Side-chain preferences of a nanobody modelled against a bacterial DUF3168 protein

The surface covered by the nanobody in this study was made up mainly of β-strands and their adjoining loops, and presented a mixture of hydrophobic, polar and charged side chains. It belonged to a bacterial DUF3168 domain-containing protein. All structures and binding outcomes described here were computed, not measured.

The target sequence was: MLNELRDSITSDLTTAGIKALGYIGEVITPPCALVVPSEPYLKRPDATERIPFRKVKANVDVLLLVPREGGEKAAAALIDDLIEDAYRALNQNHDIKAASRPGVVTVSGSKYVGSVLSIEALAEEP

The starting binder sequence was: QVQLVESGGGLVQAEGSLRLSCLVSGDIFGISNLGWYRQAPGKQREFVARINPLGSTDYADSVRGRFTISKDNSKKTLYLQMGSLQPEDTAVYYCRLGLWGGYWGQGTQVTVSS

Computed backbone of the complex, before any changes:
């Protein structure tokens, strides 16, 4: 169930031509999308929410990364383009709750510009 | 292979302060959701605080305003600054790296005496 959610998100990104990683290796080659669990990963629906019986909310983050080369304008354009591409790729099959303000992400001493797309899905109660 | 090593636990008087550290091996530190959890004897492990790759933080209601999560990317170290400690904060504290499969440290004991 949760594997299927992760794989579905990764597949939709890859189908749209976005390099997507479900597991983190030592080689990060932006532009790319990293599919990781959010926190809380599983959440019970609020009592006022109309959610099917025995379902819970699963939360997954998609961390988008672009290079910082070329200065502020170039990085801003790159991350905006990647956000739009990822949004279009995911919005057909997934509930995107938010995209974060772009910011600096440091990996192995290198700095990138990143944004997090927050995805919510219904999953079967464990 | 990812390893997480907590340190900084110990015995402290009520209203005291303590700073926990978690050293993370591997280059994935900067792209990971990181957090602190705690477990008191006979209770379920509970969420304390988290920080994402962009520096966004969140806290359990029971510690909000008293605890501060932070990280130092150059040292690959996650911190939890705990202030205004109370006896109910007594627990083993674990750091967590929130990638698939889940990675936990060994835990560090925090004991708050009255």
């Amino acid at each position: 169930m949760l594997n299927e959610l992760r794989d579905s998100i990764t597949s939709d990104l890859t189908t749209a031509g976005i390099k997507a990683l479900g597991y983190i290796g030592e080689v990060i080659t932006p532009p790319c999308a990293l599919v990781v669990p959010s926190e809380p990963y599983l959440k019970r629906p609020d009592a006022t929410e109309r959610i099917p019986f025995r379902k819970v909310k699963a939360n997954v983050d998609v961390l988008l990364l672009v290079p910082r080369e070329g200065g502020e304008k170039a990085a801003a354009a790159l991350i905006d383009d990647l956000i739009e591409d990822a949004y279009r790729a995911l919005n057909q099959n997934h509930d995107i709750k938010a995209a974060s303000r772009p910011g600096v992400v440091t990996v192995s001493g290198s700095k990138y510009v990143g944004s997090v797309l927050s995805i919510e899905a219904l999953a079967e109660e464990p | 292979q990812v390893q997480l090593v907590e340190s900084g636990g110990g015995l402290v008087q009520a209203e005291g302060s303590l700073r926990l550290s978690c050293l993370v091996s591997g280059d994935i530190f900067g792209i990971s959701n990181l957090g602190w959890y705690r477990q008191a004897p006979g209770k379920q492990r509970e969420f304390v605080a988290r920080i994402n790759p962009l520096g966004s933080t969140d806290y359990a209601d029971s510690v909000r305003g008293r605890f501060t999560i932070s990280k130092d990317n150059s040292k690959k170290t996650l911190y939890l600054q705990m202030g205004s400690l109370q006896p109910e904060d007594t627990a083993v504290y674990y750091c967590r790296l929130g990638l698939w499969g889940g990675y936990w440290g060994q835990g560090t004991q925090v004991t708050v005496s009255s």

Residues were numbered sequentially along each chain, without an antibody numbering scheme. Each candidate carried one mutation of the working design, meaning the best design up to that point, and was compared with it.

The first candidate changed binder asparagine 52 to arginine, in the second complementarity-determining region (CDR2), and was a predicted setback. The mutation replaced a short, neutral amide with a long, positively charged side chain. Neither the starting design nor this candidate could be placed reliably on the target, so no contact could account for the result.

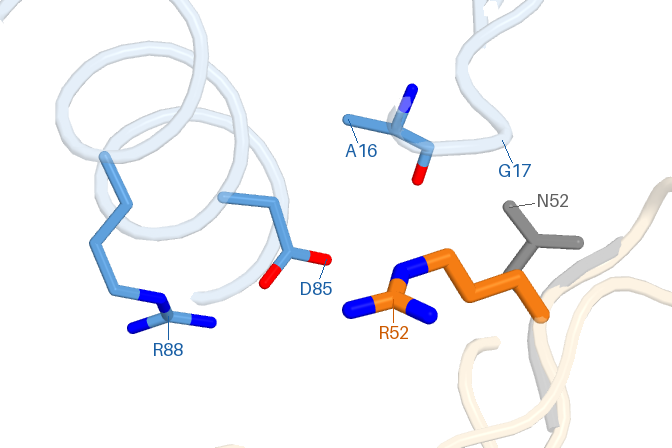
Asparagine 52 to arginine, with the earlier binder superposed on the new pose, the old side chain in gray, the new one in orange, and target Ala16, Gly17, Asp85 and Arg88 in blue. Each close-up shows one of several predicted models, with close polar atoms joined by dashes; a bond that most other predictions lack is treated as absent in the text.

The computed effect of mutating arginine 50 to aspartate, also in CDR2, was unfavorable for binding. The side chain became shorter and its charge was reversed, but the binder's position remained uncertain and no target partner could be assigned to either residue.

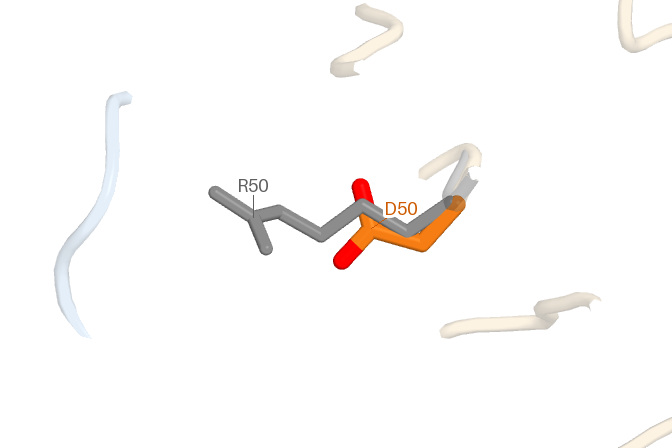
Arginine 50 to aspartate, with the earlier binder superposed on the new pose and no target residue near enough to be drawn.

When the binder took on glycine 30 to leucine, in CDR1, its engagement with the target was expected to be impaired. Leucine adds hydrophobic surface while restricting the backbone more than glycine does. Without a dependable model of the complex, it was unclear whether either property mattered.

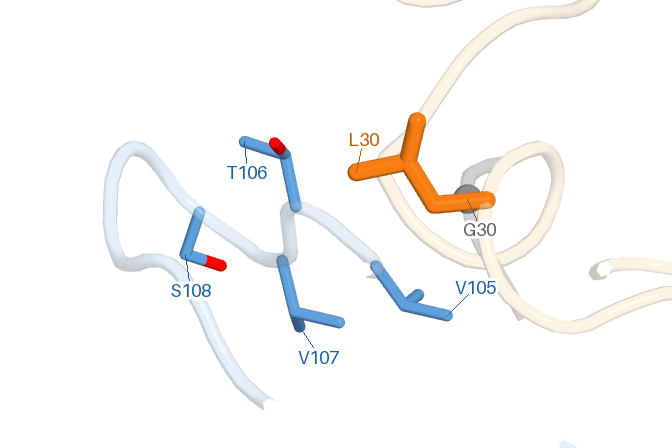
Glycine 30 to leucine, shown with target Val105, Thr106, Val107 and Ser108.

Predicted binding after mutation of leucine 54 to phenylalanine, in CDR2, was worse than that of the working design. The larger, aromatic side chain left the binding mode unresolved, and the starting sequence remained the working design.

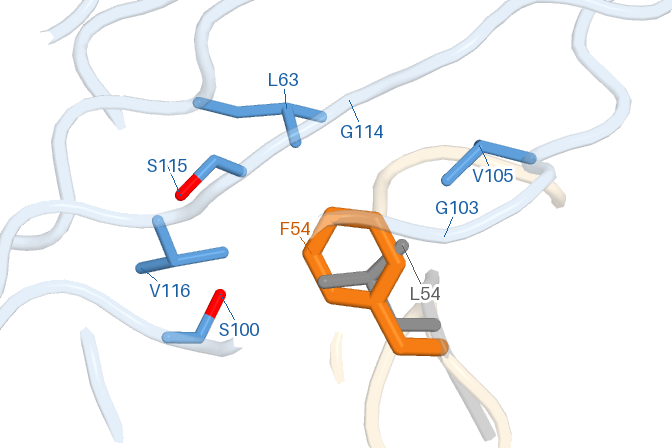
Leucine 54 to phenylalanine, shown with target residues including Gly103, Val105, Ser115 and Val116.

Mutation of isoleucine 28 to tryptophan, in CDR1, was a large predicted improvement. The binder, previously without a reliable placement, now adopted a well-defined one in which its Trp28 lay against target Gly22, Tyr23, Ile24 and Ile28 in a loop and Leu34 on a strand. The broad indole ring probably covered this largely nonpolar patch in a way that the smaller, branched isoleucine could not, giving CDR1 an anchor. This candidate became the working design.

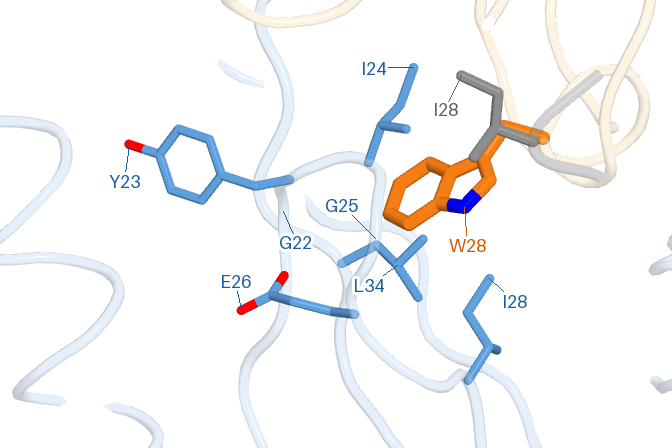
Binder isoleucine 28 to tryptophan, shown with target residues including Gly22, Tyr23, Ile24, Ile28 and Leu34.

Asparagine 52 to arginine, repeated in the presence of Trp28, had an unfavorable computed effect on binding. Binder Asn52 had only grazed target Val116, whereas Arg52 formed hydrogen bonds with target Ser38 and Ser118 and a salt bridge with Asp61. Elsewhere, binder Ile31, Phe47 and Trp100 gained contacts with target Val105, Pro40 and Gly22, respectively, while binder Leu54 and Asn73 lost theirs with target Gly114 and Thr106. The new polar contacts looked complementary and did not explain the decline, although the cost of stripping water from charged groups can offset such gains. The mutation was not kept.

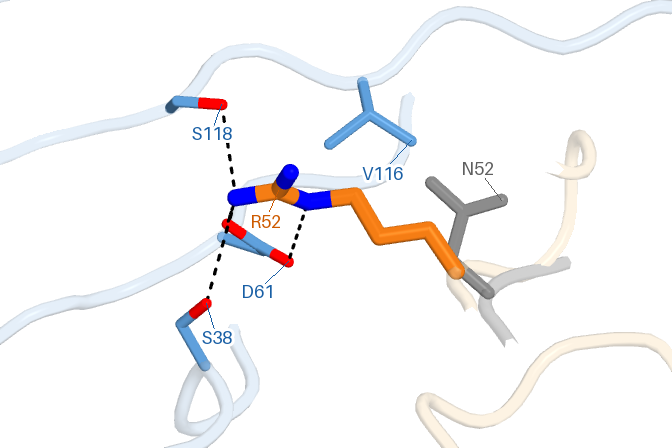
Asparagine 52 to arginine, shown with target Ser38, Asp61, Val116 and Ser118.

With tyrosine 103 changed to valine, in CDR3, the binder's modelled engagement was severely impaired. Tyr103 had rested against target Ile24, while valine made no lasting contact and was presumably too short to reach it. Binder Trp28 also shifted, losing target Gly22 and Leu34 and gaining Gly25, which suggested that the effect extended to the packing of CDR1.

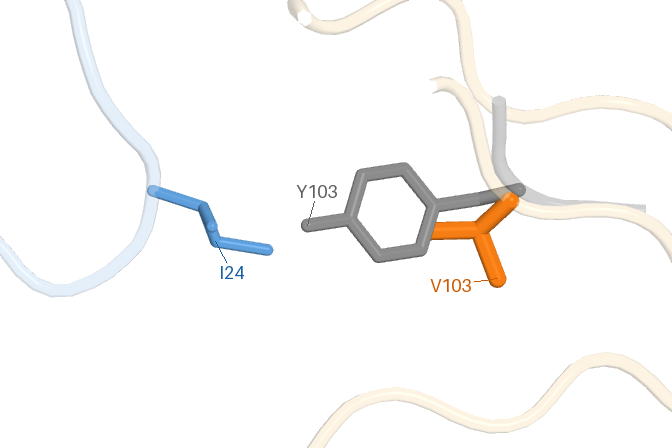
Tyrosine 103 to valine, shown with target Ile24.

Binding after mutation of the same tyrosine 103 to asparagine was predicted to be far worse than that of the working design. The small polar residue likewise failed to hold target Ile24, and binder Trp28 underwent the same exchange of contacts. Since a nonpolar and a polar replacement fared alike, the loss of the large ring seemed a likelier cause than polarity.

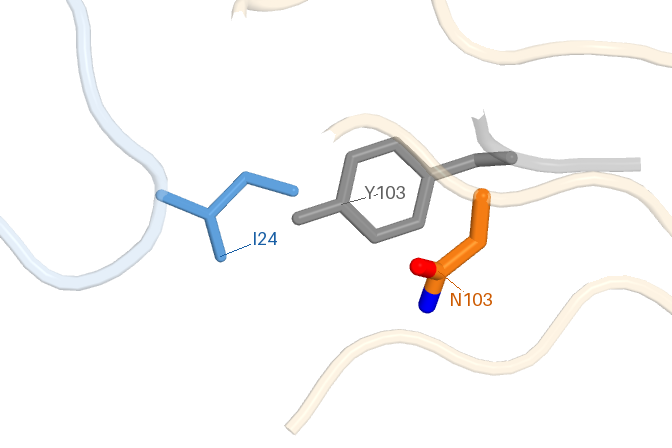
Tyrosine 103 to asparagine, shown with target Ile24.

Mutation of tryptophan 100 to phenylalanine, in CDR3, amounted to a major predicted setback. Trp100 had nestled among target Arg6, Tyr23, Val35, Val36, Pro37 and Tyr41 and formed a hydrogen bond with the backbone of Val35. With phenylalanine, the binder could no longer be positioned with confidence. Phenylalanine is also aromatic, but it is smaller and lacks the indole NH donor, so the site appeared to need the larger surface, the hydrogen bond, or both.

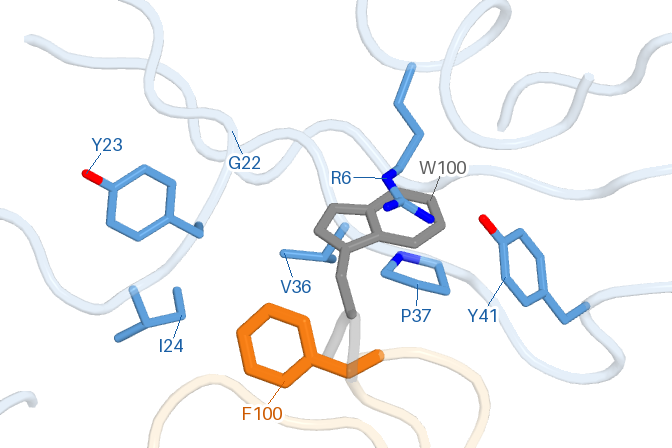
Tryptophan 100 to phenylalanine, shown with target residues including Arg6, Tyr23, Val36, Pro37 and Tyr41.

At the adjacent CDR3 position, the computed effect of leucine 99 to tyrosine was favorable for binding. Both residues packed against target Ile24 and Val36. Elsewhere, binder Ile31 gained a contact with target Val105, while binder Trp28 and Asn73 parted from target Gly22 and Thr106, respectively. The unchanged partners at position 99 left the gain without a clear explanation, though a flat ring may have covered the two aliphatic side chains more fully. Tyr99 joined Trp28 in the working design.

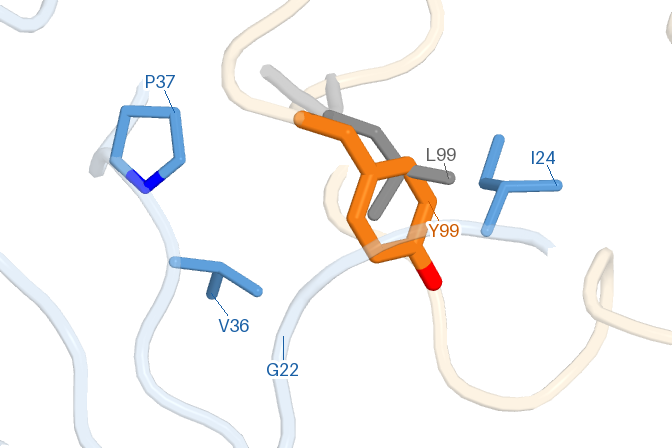
Leucine 99 to tyrosine, shown with target Gly22, Ile24, Val36 and Pro37.

When this binder took on asparagine 52 to arginine, its engagement with the target was predicted to be enhanced. As before, a glancing contact with target Val116 gave way to hydrogen bonds with target Ser38 and Ser118 and a salt bridge with Asp61. Binder Ile31 lost its contact with target Ile28, and binder Leu54 its contact with target Gly114. Arginine is chemically suited to such a site, because its guanidinium group can pair with a carboxylate while donating hydrogen bonds to nearby serines.

The same bonds had accompanied a poorer prediction when binder position 99 was leucine. The value of Arg52 therefore seemed to depend on Tyr99, perhaps through a small change in how the binder was seated, although the contacts did not establish a mechanism. Arg52 was carried forward with Trp28 and Tyr99.

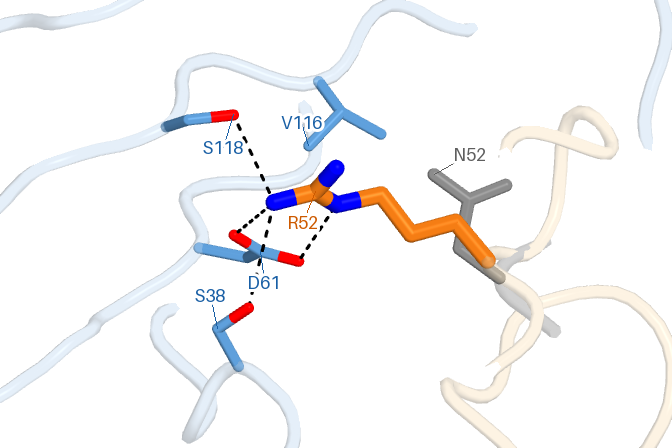
Asparagine 52 to arginine in the binder carrying Tyr99, shown with target Ser38, Asp61, Val116 and Ser118.

Modelled binding after reversion of tryptophan 28 to isoleucine was much worse than that of the working design. In CDR1, the tryptophan had by then spanned target Tyr23, Ile24, Gly25, Glu26, Ile28 and Leu34, and without it the pose again became uncertain. Binder Tyr99 and Arg52 did not compensate, which supported the reading of Trp28 as an anchor.

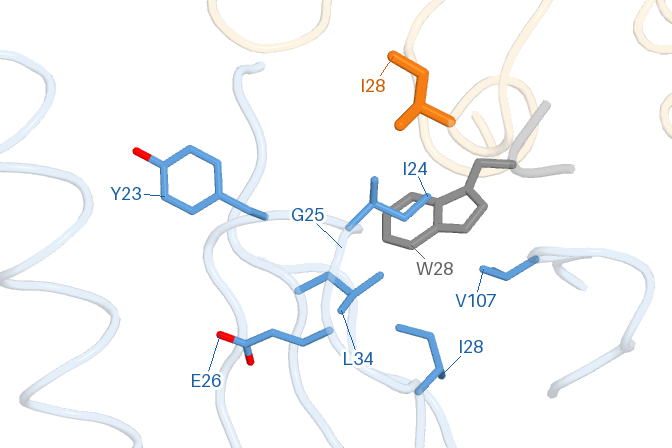
Binder tryptophan 28 to isoleucine, shown with target residues including Tyr23, Ile24, Gly25, Glu26, Ile28 and Leu34.

Mutation of leucine 54 to tyrosine, in CDR2, was a large setback in the prediction. Leu54 had fitted against the target strand residues Gly103, Val105 and Ser115, whereas the tyrosine candidate had no trustworthy placement. Together with the earlier phenylalanine result, this suggested that a rigid aromatic ring suited the position less well than a compact aliphatic side chain.

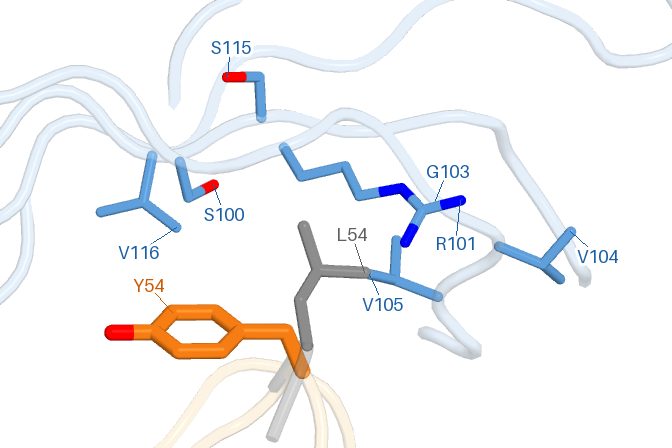
Leucine 54 to tyrosine, shown with target residues including Gly103, Val104, Val105 and Ser115.

The computed effect of arginine 52 to tyrosine, in the same loop, was strongly unfavorable for binding. Arg52 had linked target Ser38, Asp61 and Ser118, and its replacement left the complex poorly defined. Tyrosine is large and can form hydrogen bonds, but it cannot supply a salt bridge. The advantage of arginine in this design thus probably lay in its charge and flexible reach more than in its bulk.

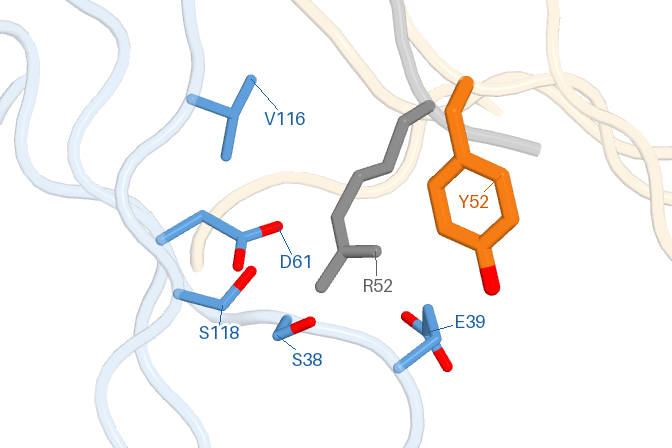
Arginine 52 to tyrosine, shown with target Ser38, Glu39, Asp61, Val116 and Ser118.

With aspartate 27 changed to isoleucine, in CDR1, engagement was expected to be greatly impaired. Asp27 had lain against target Ser108, forming one hydrogen bond between the two backbones and a further one with the same serine. No reliable pose emerged for the isoleucine candidate. Its side chain cannot form hydrogen bonds, and its branching may also have disturbed the backbone next to binder Trp28.

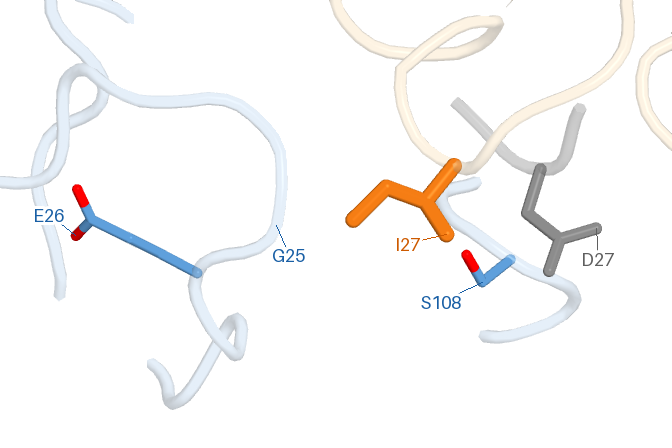
Aspartate 27 to isoleucine, shown with target Gly25, Glu26 and Ser108.

Predicted binding after mutation of asparagine 33 to tyrosine, also in CDR1, fell far below that of the working design. Asn33 had formed hydrogen bonds with target Asp61 and the backbone of target Pro37, whereas tyrosine left the binder's orientation in doubt. A compact amide can serve two close partners at once, and the much longer phenolic side chain probably overshot or crowded them.

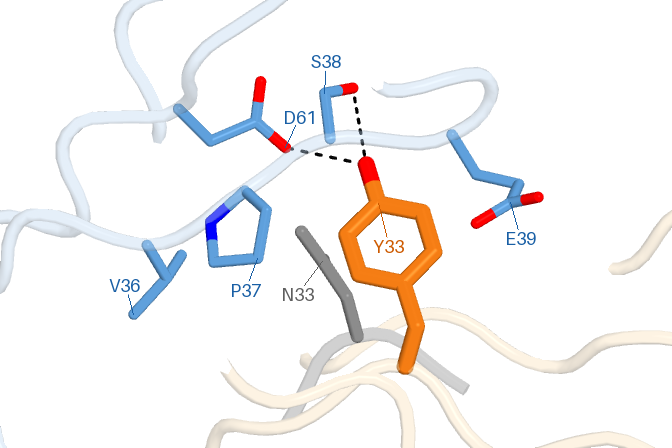
Asparagine 33 to tyrosine, shown with target Val36, Pro37, Ser38, Glu39 and Asp61.

Mutation of isoleucine 31 to glutamine, in CDR1, was a severe predicted setback. Ile31 had sat on a hydrophobic strand surface formed by target Leu63, Val105 and Val107, and the glutamine candidate could not be placed with any assurance. An amide buried there would give up its bonds to water without finding polar side chains to replace them, which plausibly accounted for the loss.

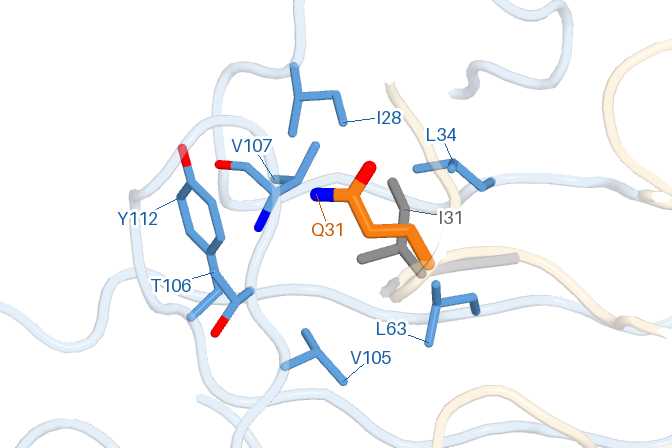
Isoleucine 31 to glutamine, with the candidate superposed on the earlier design's pose, shown with target residues including Leu63, Val105 and Val107.

Tyrosine 103 to arginine, in CDR3, had a markedly unfavorable effect on computed binding. The contact with target Ile24 disappeared, and arginine found no persistent partner. Arginine is long, unlike valine and asparagine, so reach alone appeared insufficient. All three replacements were consistent with a preference for an aromatic face against this target isoleucine.

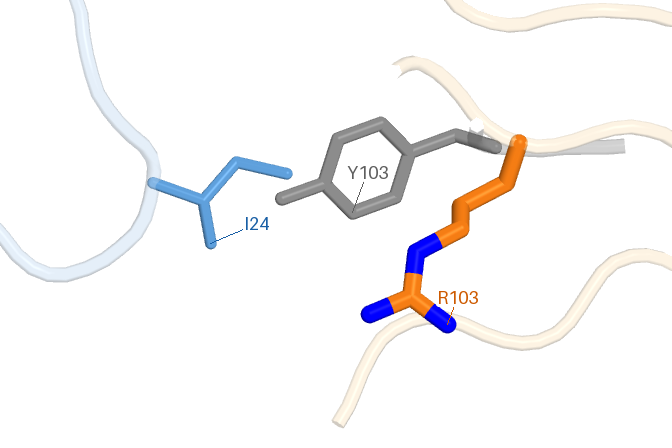
Tyrosine 103 to arginine, shown with target Ile24.

When the binder took on arginine 50 to isoleucine, in CDR2, its predicted engagement was impaired. Arg50 had packed against target Glu39 and formed a hydrogen bond with its backbone, and isoleucine retained only the packing. Binder Tyr37 gained packing against the same glutamate, but binder Arg96 lost its salt bridge to it. In addition, binder Phe47 left target Pro40, and binder Arg52 lost its hydrogen bond to target Ser118. Arg50 therefore seemed to help hold a wider polar network in register, and it was retained.

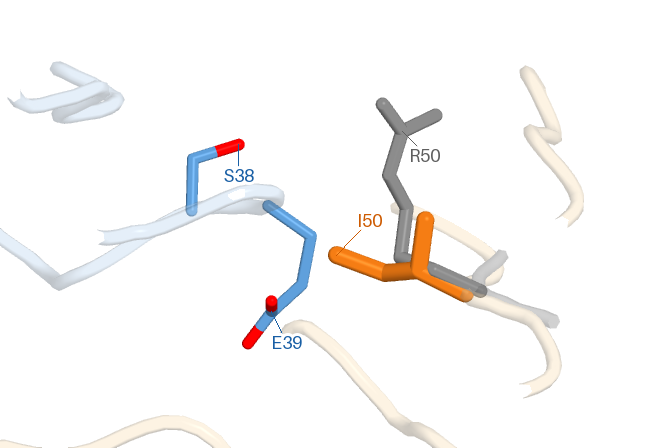
Arginine 50 to isoleucine, shown with target Ser38 and Glu39.

The best design overall combined isoleucine 28 to tryptophan, leucine 99 to tyrosine and asparagine 52 to arginine. It was predicted to bind far better than the starting design, and its interface was modelled with confidence.

Its sequence was: QVQLVESGGGLVQAEGSLRLSCLVSGDWFGISNLGWYRQAPGKQREFVARIRPLGSTDYADSVRGRFTISKDNSKKTLYLQMGSLQPEDTAVYYCRLGYWGGYWGQGTQVTVSS

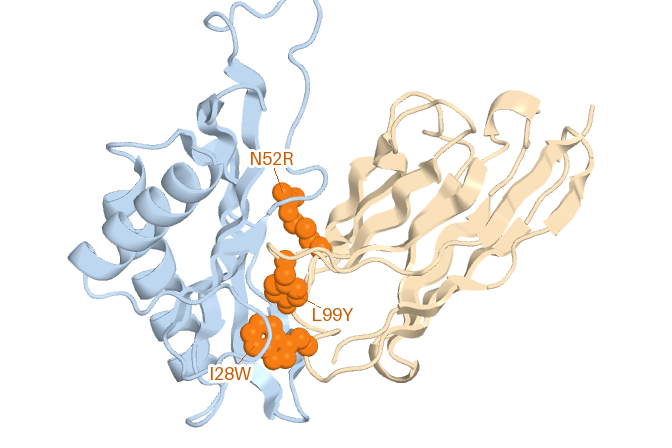
The whole final complex, with the target in pale blue, the binder in pale orange and the mutated binder side chains Trp28, Arg52 and Tyr99 as orange spheres.

Taken together, the predictions favored large aromatic side chains around the target loop bearing Tyr23 and Ile24 and the strand running from Leu34 to Pro37. Tryptophan was preferred at binder positions 28 and 100 and tyrosine at 99 and 103, with framework Val2 also touching target Ile24. Over the strand surface around target Val105, they favored the moderately sized aliphatic side chains of binder Ile31 and Leu54.

Against the acidic patch around target Glu39 and Asp61, the predictions favored hydrogen-bond donors and positive charge: binder Asn33, Arg50 and, once Tyr99 was present, Arg52. Binder Tyr37, Phe47 and Arg96 also met target Glu39, although they were never mutated. Beside target Ser108, the polar Asp27 of the binder was preferred to isoleucine. The changes to avoid, on this computed evidence, were shrinking or removing the aromatic side chains, introducing rings at binder positions 33, 52 or 54, placing a polar residue at 31, and trading the hydrogen-bonding residues at 27 or 50 for hydrophobic ones.